# Antibody Fv mutations against 5-hydroxyisourate hydrolase

The target is 5-hydroxyisourate hydrolase from Actinomycetes.

Target sequence: MTVSTHVLDSTVGRPATAVGVRLECAGDTVATGRTDADGRIPALPTPLEGVYRLVFDLDGRSGFYPEVVITFRVSDPAAHYHVPLLLSPFAYSTYRGS

Starting Fv, numbered sequentially along each chain: VH: QVQLVQSGAEVKKPGASVKVSCKAFGYTFTNYMLHWVRQAPGQGLEWVGWIVPSIDYTNYAQKFQGRVTMTRDTSISTAYMELSRLRSDDTAVYYCARERGVSAYLVIWGQGTMVTVSS VL: DIQMTQSPSSVSASVGDRVTIACRASESIGRALNWYQQRPGKAPQLLIYAASSLQSGVPSRFSGSGSGTDFTLTINSLQPEDFATYYCQQYYSTPFTFGGGTKLEIK

Folding the sequences together gives this model.
């Protein structure tokens, strides 16, 4: 019923704090959040199954990536999904955690 | 049209608490974060904290930690800031402000609420 | 906490003048800097975000520049409505601190 994320700045091995994140579904904003001191958003609502987008605003923080969008599928709306972002100056990665 | 409307001016004694309201109009309240910013008379702007209305999640500037509580009632699209153990240096105009989207770009501001703390 | 220092604290200028306002961060904030305009008795209004990007509806006579620790706001060809107080704000990390403000007054 929720998605969490964790933003790490892999160049210095530290959490990226205060990063704005928008959760979208079917072209509509479902929720917004901001990473905390540990670089985390513990929960954003995913009440329905479907395709969601996490939109990370990195403008002002990353020189190369003003925005990162991670598209993921919610198949079980009762489940929790963890979708972290590992950010480097010229690369990023994501994975499904737990 | 999009706007934020705040509660009226308050006069309080030192040691009391105040709760300021901020009602949202013209947009889906739970889709945007709200910030609280204050301004003492004749002085600059000071960030107090933010709330994520969809999940009732907050972050406060360290100097207010333990004295400020930010809440919301999504059924009436209203955010609240409560500040306790008031002192004379809490005298200020308190603003609520909405982000443009995902970044702390504060584009919609309430009209401000004057809180005066005096004996 | 990241300290934001604005200079000058006030500027006296005439309509048509060019004015430059400086903002310095105590540590690098990349380009995570906003500029706000506040007219007397009114709430602040966003002018510039991400150091140099104009908010929708802001006249092109306003411009912002800088990255890291040193930032400037420039107003070309001042208009009567530009006489106000200007604040920078960093949004790199909480608390999202503001500069002390620069009051722009008519000469």
């Amino acid at each position: 019923m929720t998605v969490s994320t964790h933003v790490l700045d892999s160049t210095v091995g530290r959490p990226a704090t205060a990063v704005g994140v928008r959760l979208e579904c079917a072209g509509d904003t479902v929720a917004t959040g901001r990473t905390d001191a540990d670089g985390r958003i513990p929960a954003l609502p995913t009440p329905l199954e479907g395709v969601y987008r996490l939109v990370f605003d990195l403008d002002g923080r990353s020189g190369f990536y003003p925005e990162v969008v991670i598209t993921f599928r919610v198949s079980d709306p009762a489940a929790h999904y963890h979708v972290p972002l590992l950010l480097s100056p010229f690369a990023y990665s994501t994975y499904r955690g737990s | 049209q999009v706007q934020l409307v705040q509660s009226g001016a308050e006069v309080k004694k030192p040691g009391a608490s105040v709760k300021v309201s901020c009602k949202a109009f013209g947009y889906t309240f739970t889709n945007y974060m709200l910030h609280w910013v204050r301004q003492a008379p004749g002085q600059g702007l000071e960030w107090v904290g933010w709330i994520v209305p969809s999940i009732d999640y907050t972050n406060y500037a360290q100097k207010f930690q333990g004295r400020v509580t930010m809440t919301r009632d999504t059924s009436i699209s209203t955010a609240y800031m409560e500040l306790s153990r008031l002192r004379s240096d809490d005298t200020a105009v308190y603003y609520c402000a909405r982000e443009r989207g995902v970044s702390a770009y504060l584009v919609i501001w309430g009209q401000g609420t004057m809180v005066t703390v005096s004996s | 906490d990241i300290q934001m220092t604005q200079s000058p604290s006030s500027v006296s200028a005439s309509v048509g003048d060019r004015v430059t306002i400086a903002c310095r961060a105590s540590e690098s904030i990349g380009r995570a800097l906003n500029w706000y305009q506040q007219r007397p008795g009114k709430a602040p209004q966003l002018l510039i975000y991400a150091a140099s990007s104009l908010q929708s509806g802001v006249p092109s006579r306003f411009s912002g520049s800088g990255s890291g620790t040193d930032f400037t706001l420039t107003i070309n060809s001042l208009q009567p409505e530009d006489f106000a107080t200007y604040y920078c704000q960093q949004y790199y990390s909480t608390p999202f601190t503001f500069g002390g403000g620069t009051k722009l007054e008519i000469k």

All structures and binding effects here are model predictions, so experiments could show something different.

## Step 1: VH Glu99Trp

With VH Glu99Trp in CDR-H3, predicted affinity is lower than for the starting design, which remains the parent. The glutamate forms a salt bridge with target Arg34. Tryptophan removes that negative charge and adds a bulky ring, and the variant cannot be placed reliably on the target. Losing the charge pair is a likely cause, though size could also matter.

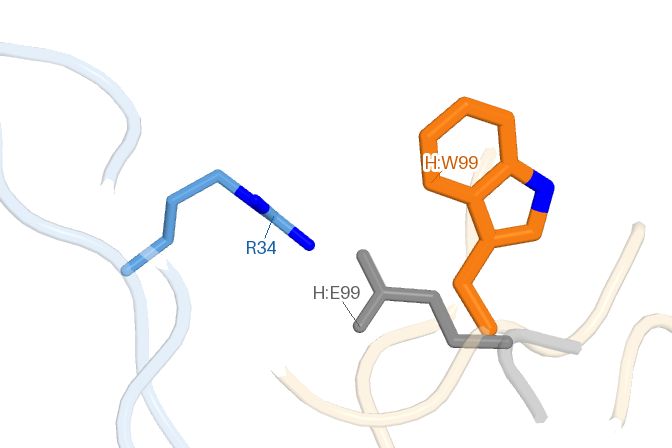
VH Glu99Trp overlaid on the parent's pose beside target Arg34, with the old side chain in gray, the new one in orange and the target in blue. Here and below, any dashes link polar atoms that lie close in one sampled model; a bond that most other predictions lack is treated as absent in the text.

## Step 2: VH Ser103Asn

The predicted effect of VH Ser103Asn, also in CDR-H3, is negative. The serine hydrogen-bonds to target Asp57. Asparagine can donate hydrogen bonds too, but its amide is larger and reaches farther, so it may not fit where a short hydroxyl does. The variant's pose is too uncertain to check this, and serine stays.

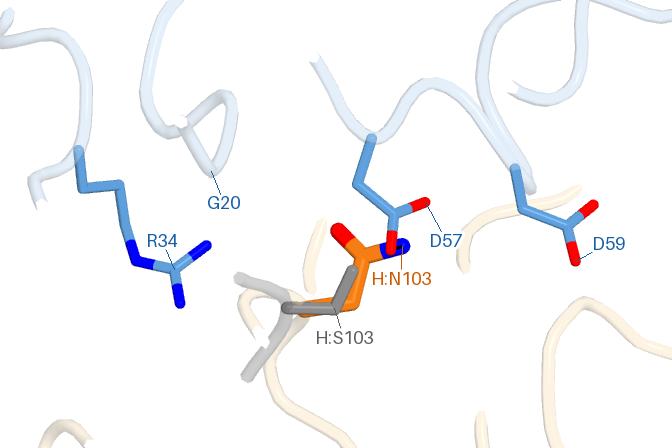
VH Ser103Asn with target Gly20, Arg34, Asp57 and Asp59.

## Step 3: VL Gly30Arg

VL Gly30Arg in CDR-L1 gives much higher predicted affinity. Glycine only grazes target Gly60, whereas arginine forms a salt bridge with target Asp9, hydrogen-bonds to the backbone of target Arg61 and lies against that residue.

Neighboring VL Arg31 loses its salt bridge to target Asp59, but a long, positive side chain at a nearly unused position appears to more than repay that. This variant becomes the parent.

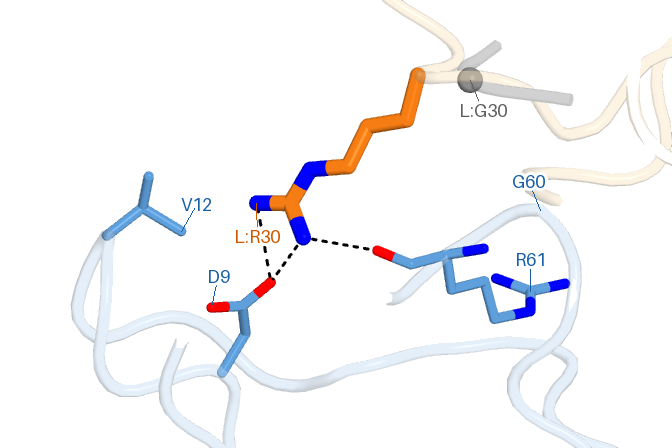
VL Gly30Arg with target Asp9, Val12, Gly60 and Arg61.

## Step 4: VL Tyr91Trp

On making VL Tyr91Trp in CDR-L3, the modelled interface deteriorates. Tyrosine hydrogen-bonds through its side chain to the backbone of target Asp59, and through its own backbone to target Arg61. Tryptophan keeps only the second bond, while resting against target Asp59, Gly60 and Arg61.

Even the return of the salt bridge between VL Arg31 and target Asp59 does not compensate. A well-placed hydroxyl seems to be worth more here than a larger ring, and the parent keeps tyrosine.

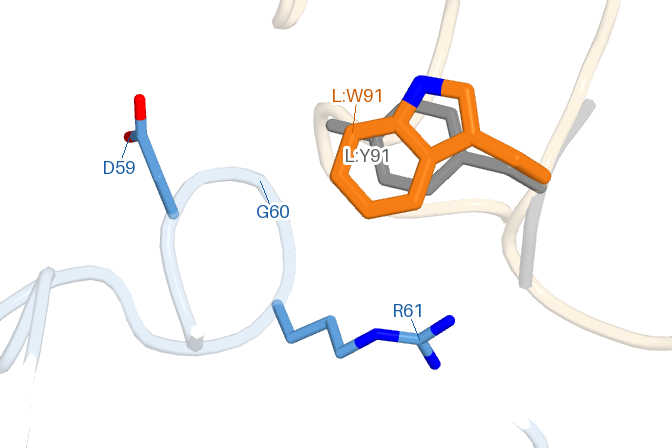
VL Tyr91Trp beside target Asp59, Gly60 and Arg61.

## Step 5: VL Phe96Leu

VL Phe96Leu in CDR-L3 has a strongly negative predicted effect and is dropped. Phenylalanine sits against target Ala18, while the leucine variant has no dependable binding pose. Both side chains are hydrophobic, which suggests that the ring's size or flat shape matters, either for meeting the target or for supporting the nearby loops.

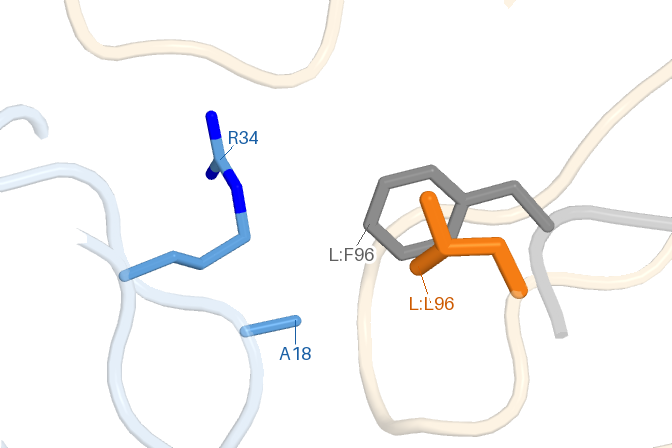
VL Phe96Leu with target Ala18 and Arg34.

## Step 6: VH Val102Ile

With VH Val102Ile in CDR-H3, the modelled interface improves. Valine nestles against target Gly20, Val21, Arg22 and Thr32, and its backbone hydrogen-bonds to target Arg34. Isoleucine preserves all of this and also reaches target Val55 and Asp57. Elsewhere, VL Ala32 settles against target Gly60.

Isoleucine adds one carbon while keeping valine's beta branch, so it probably covers more of these target strands without disturbing the loop. It joins VL Arg30 in the parent.

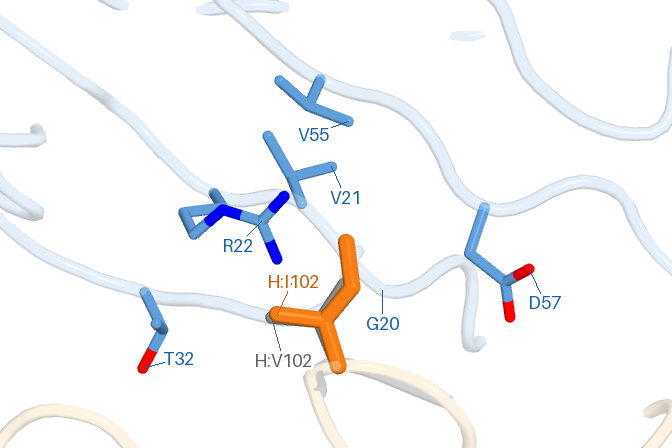
VH Val102Ile among target Gly20, Val21, Arg22, Thr32, Val55 and Asp57.

## Step 7: VH Val52Leu/Ser54Glu

For the CDR-H2 pair VH Val52Leu/Ser54Glu, predicted affinity is lower, so neither is kept. Valine only brushes target Thr32 and Gly33, and leucine makes firmer contact with Thr32. However, serine's hydrogen bond to the backbone of target Thr32 disappears, and glutamate finds no lasting partner. VL Arg30 also stops resting against target Arg61.

Trading a hydrogen bond for an unpaired charge could explain the result, but the two mutations are not tested separately.

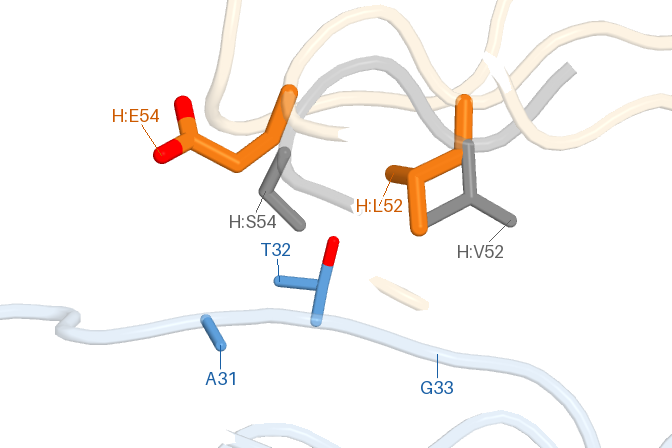
VH Val52Leu/Ser54Glu with target Ala31, Thr32 and Gly33.

## Step 8: VL Tyr49Trp

The framework mutation VL Tyr49Trp has a negative predicted effect. Tyrosine makes only marginal contact with target Asp59. Tryptophan presses against it, while VH Tyr105 loses its hydrogen bond to the same aspartate. A carboxylate is plausibly better served by a hydroxyl partner than by extra aromatic surface. The parent is unchanged.

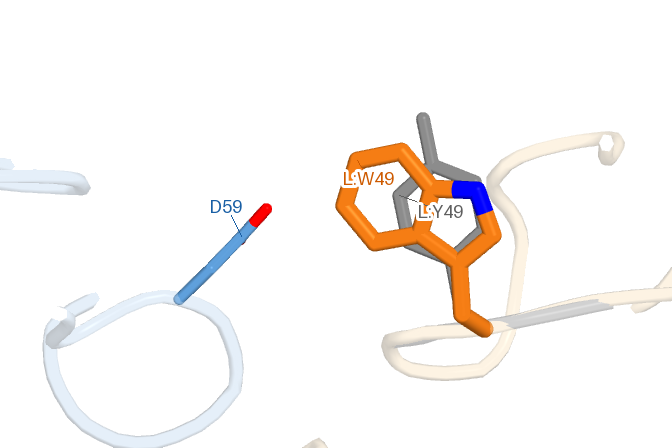
VL Tyr49Trp next to target Asp59.

## Step 9: VH Ala104Asp

VH Ala104Asp in CDR-H3 leaves predicted affinity much lower and is set aside. Alanine lightly touches target Arg34, so an acid might seem a natural partner, yet aspartate makes no stable target contact.

Around it, VH Ile102 loses contact with target Thr32, VH Tyr105 loses its bond to target Asp59, and VL Ala32 no longer sits snugly against target Gly60. A backbone hydrogen bond from VH Asn31 to target Thr32 and a salt bridge from VL Arg31 to target Asp59 appear, without making up the difference. The scattered changes suggest that the loop must shift to accommodate aspartate.

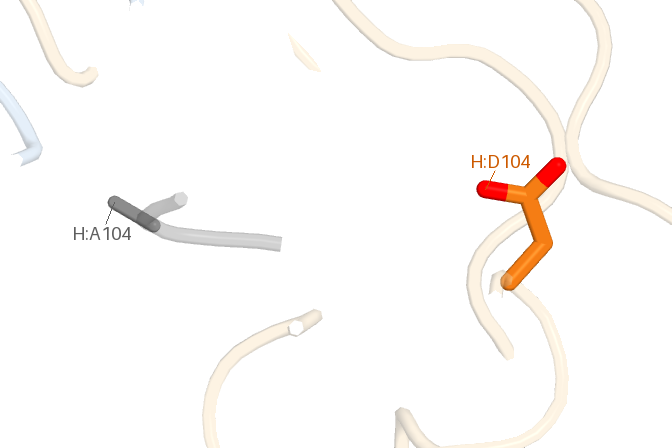
VH Ala104Asp with the parent overlaid on the variant's pose and no target residue near enough to draw.

## Step 10: VH Trp50Pro

After VH Trp50Pro in CDR-H2, predicted affinity is about the same. Tryptophan lies against target Ala18 and Arg34, and proline has no consistent contact with the target. VL Phe96 now meets target Arg34, which may offset the missing ring. With no clear advantage from the change, the parent retains tryptophan.

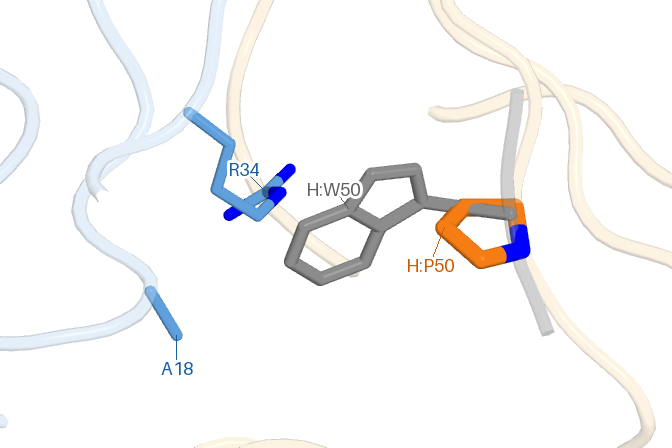
VH Trp50Pro with target Ala18 and Arg34.

## Step 11: VL Phe96Arg

With VL Phe96Arg, the modelled interface deteriorates sharply. A flexible, charged side chain replaces the ring that covers target Ala18, and no trustworthy pose emerges. Repulsion from nearby target Arg34 is possible, but neutral leucine also fares badly, so loss of the ring is the simpler shared explanation. Phenylalanine stays.

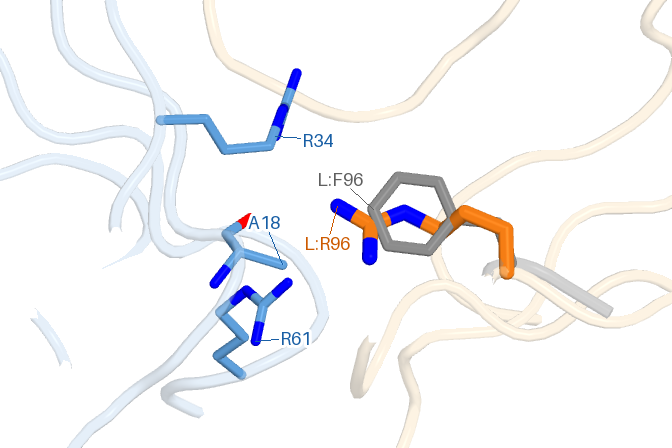
VL Phe96Arg overlaid on the parent's pose, with target Ala18, Arg34 and Arg61.

## Step 12: VH Tyr57Asp/VL Ser93Asp

The predicted effect of VH Tyr57Asp/VL Ser93Asp is positive, and both enter the parent. In CDR-H2, tyrosine skims target Arg34 and Asp36, while its replacement only skims Arg34, without forming a salt bridge. In CDR-L3, aspartate turns serine's faint contact with target Thr17 into a hydrogen bond.

A carboxylate is a good acceptor for a threonine hydroxyl, making that bond a plausible contributor. Still, the gain belongs to the pair, since neither mutation is tried alone.

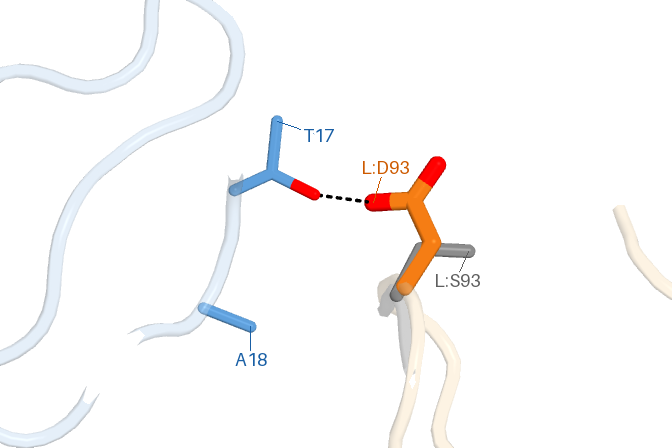
VL Ser93Asp with target Thr17 and Ala18.

## Step 13: VH Ile55Gln/Ile102Arg

VH Ile55Gln/Ile102Arg gives far lower predicted affinity. In CDR-H2, glutamine exchanges isoleucine's hydrophobic contact with target Leu44 for a hydrogen bond to the backbone of target Thr32. In CDR-H3, arginine still touches target Arg22, Val55 and Asp57 and gains a salt bridge with target Glu67. But it puts positive charge close to target Arg22 and gives up target Gly20, Val21 and Thr32, along with the backbone bond to target Arg34.

VH Ser103 gains a backbone bond to target Asp57, while VH Met33 loses contact with target Gly33 and VH Ser54 loses its contact with target Ala31 and a bond to target Thr32. The new polar contacts apparently cannot replace the close fit, although the cost cannot be assigned to either mutation. Both isoleucines stay.

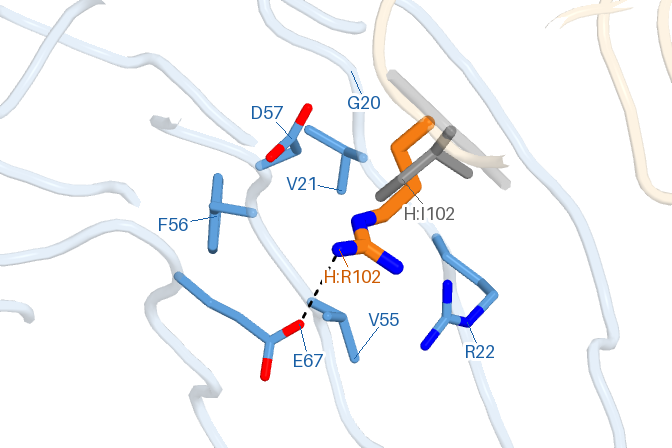
VH Ile102Arg among target Gly20, Val21, Arg22, Val55, Phe56, Asp57 and Glu67.

## Step 14: VH Ile102Val/Ala104Leu

Combining VH Ile102Val/Ala104Leu has a strongly negative predicted effect, so the parent stands. Valine gives up the reach to target Val55 and Asp57. Leucine makes fuller contact with target Arg34 than alanine does, and VL Tyr92 gains contact with target Arg61.

Reversing step 6 probably explains part of the drop. Its size hints that leucine is also costly, which would fit step 9 if VH position 104 needs a small residue. The contacts themselves do not reveal such a penalty.

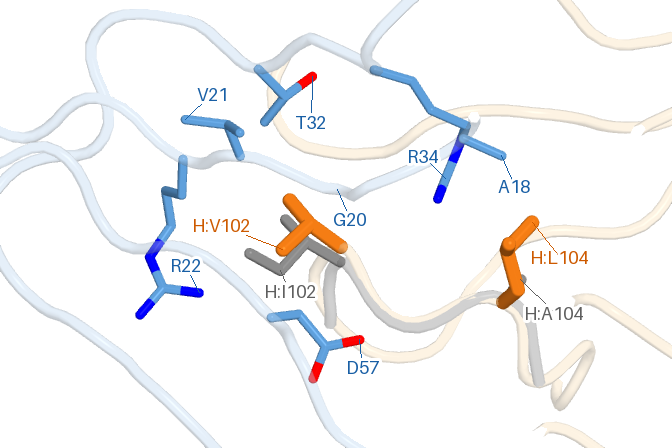
VH Ile102Val/Ala104Leu with target Ala18, Gly20, Val21, Arg22, Thr32, Arg34 and Asp57.

## Step 15: VH Glu99Tyr

With VH Glu99Tyr, predicted affinity is much lower, and glutamate is retained. Tyrosine cannot form the salt bridge to target Arg34, and the variant's placement is uncertain. As with tryptophan in step 1, an aromatic ring seems a poor substitute for the carboxylate, even though such rings can stack with arginine in other settings.

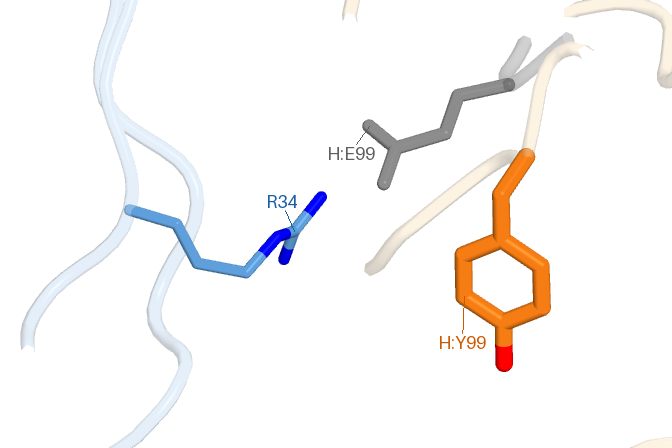
VH Glu99Tyr overlaid on the parent's pose beside target Arg34.

## Step 16: VL Asp93Ile/Phe96Tyr

Under VL Asp93Ile/Phe96Tyr, the modelled interface deteriorates, and neither mutation is carried forward. Isoleucine loses aspartate's hydrogen bond to target Thr17 and only grazes it, while tyrosine preserves the ring contact with target Ala18. VH Met33 gains contact with target Thr32, and VL Ala32 loosens against target Gly60. The missing hydrogen bond is a reasonable suspect, but tyrosine's added hydroxyl may also contribute.

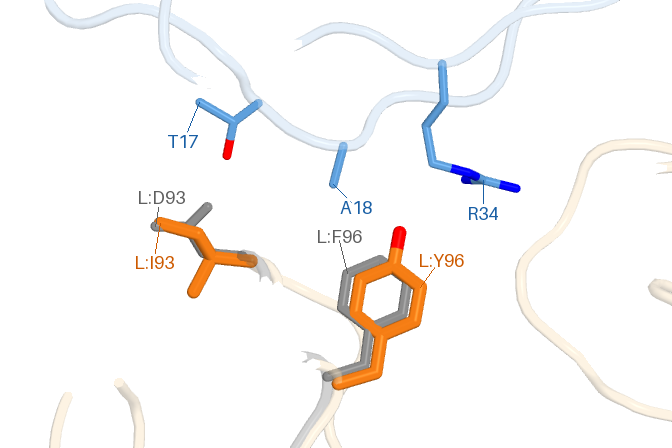
VL Asp93Ile/Phe96Tyr with target Thr17, Ala18 and Arg34.

## The resulting design

The best-ranked variant comes from step 12 and carries VH Tyr57Asp/Val102Ile and VL Gly30Arg/Ser93Asp. Its predicted affinity is much higher than the starting design's, and its interface is modelled with confidence.

Final sequence: VH: QVQLVQSGAEVKKPGASVKVSCKAFGYTFTNYMLHWVRQAPGQGLEWVGWIVPSIDDTNYAQKFQGRVTMTRDTSISTAYMELSRLRSDDTAVYYCARERGISAYLVIWGQGTMVTVSS VL: DIQMTQSPSSVSASVGDRVTIACRASESIRRALNWYQQRPGKAPQLLIYAASSLQSGVPSRFSGSGSGTDFTLTINSLQPEDFATYYCQQYYDTPFTFGGGTKLEIK

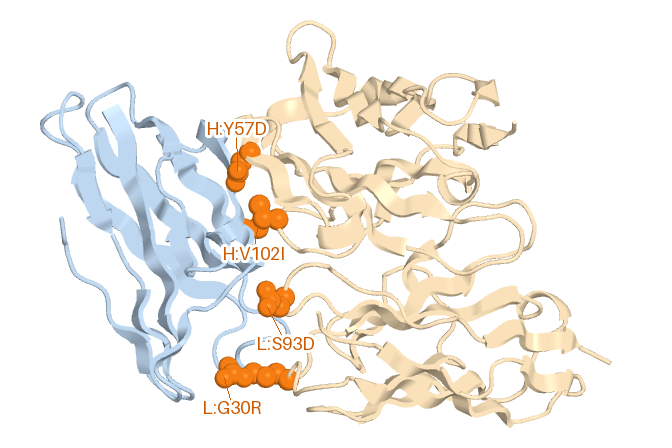
The whole final complex, with the target in pale blue, the binder in pale orange and side chains that differ from the start as orange spheres.

## What this target wants from a binder

Along the target's strands, the predictions favor a closely fitted CDR-H3. That means an acid, VH Glu99, opposite target Arg34, a branched hydrophobe, VH Ile102, over the patch around target Gly20 and Val55, and a short hydroxyl, VH Ser103, at target Asp57. VH Ala104 appears best left small. From the light chain, VL Phe96 supplies an aromatic ring against target Ala18.

Around the target's loops, they favor well-placed polar groups. VL Arg30, reaching target Asp9 and Arg61, gives the largest predicted gain. VL Tyr91 and VH Tyr105 offer hydroxyls to target Asp59, and VL Asp93 bonds to target Thr17, though its benefit is seen only alongside VH Asp57.

The predictions argue against aromatics in place of VH Glu99, removing the ring at VL Phe96, and tryptophan at VL positions 49 or 91. A positive charge beside target Arg22 also looks unfavorable, on the evidence of a paired mutation. Extra contact tends to help in these models when the mutated residue keeps its existing interactions, and to disappoint when it costs a well-placed hydrogen bond.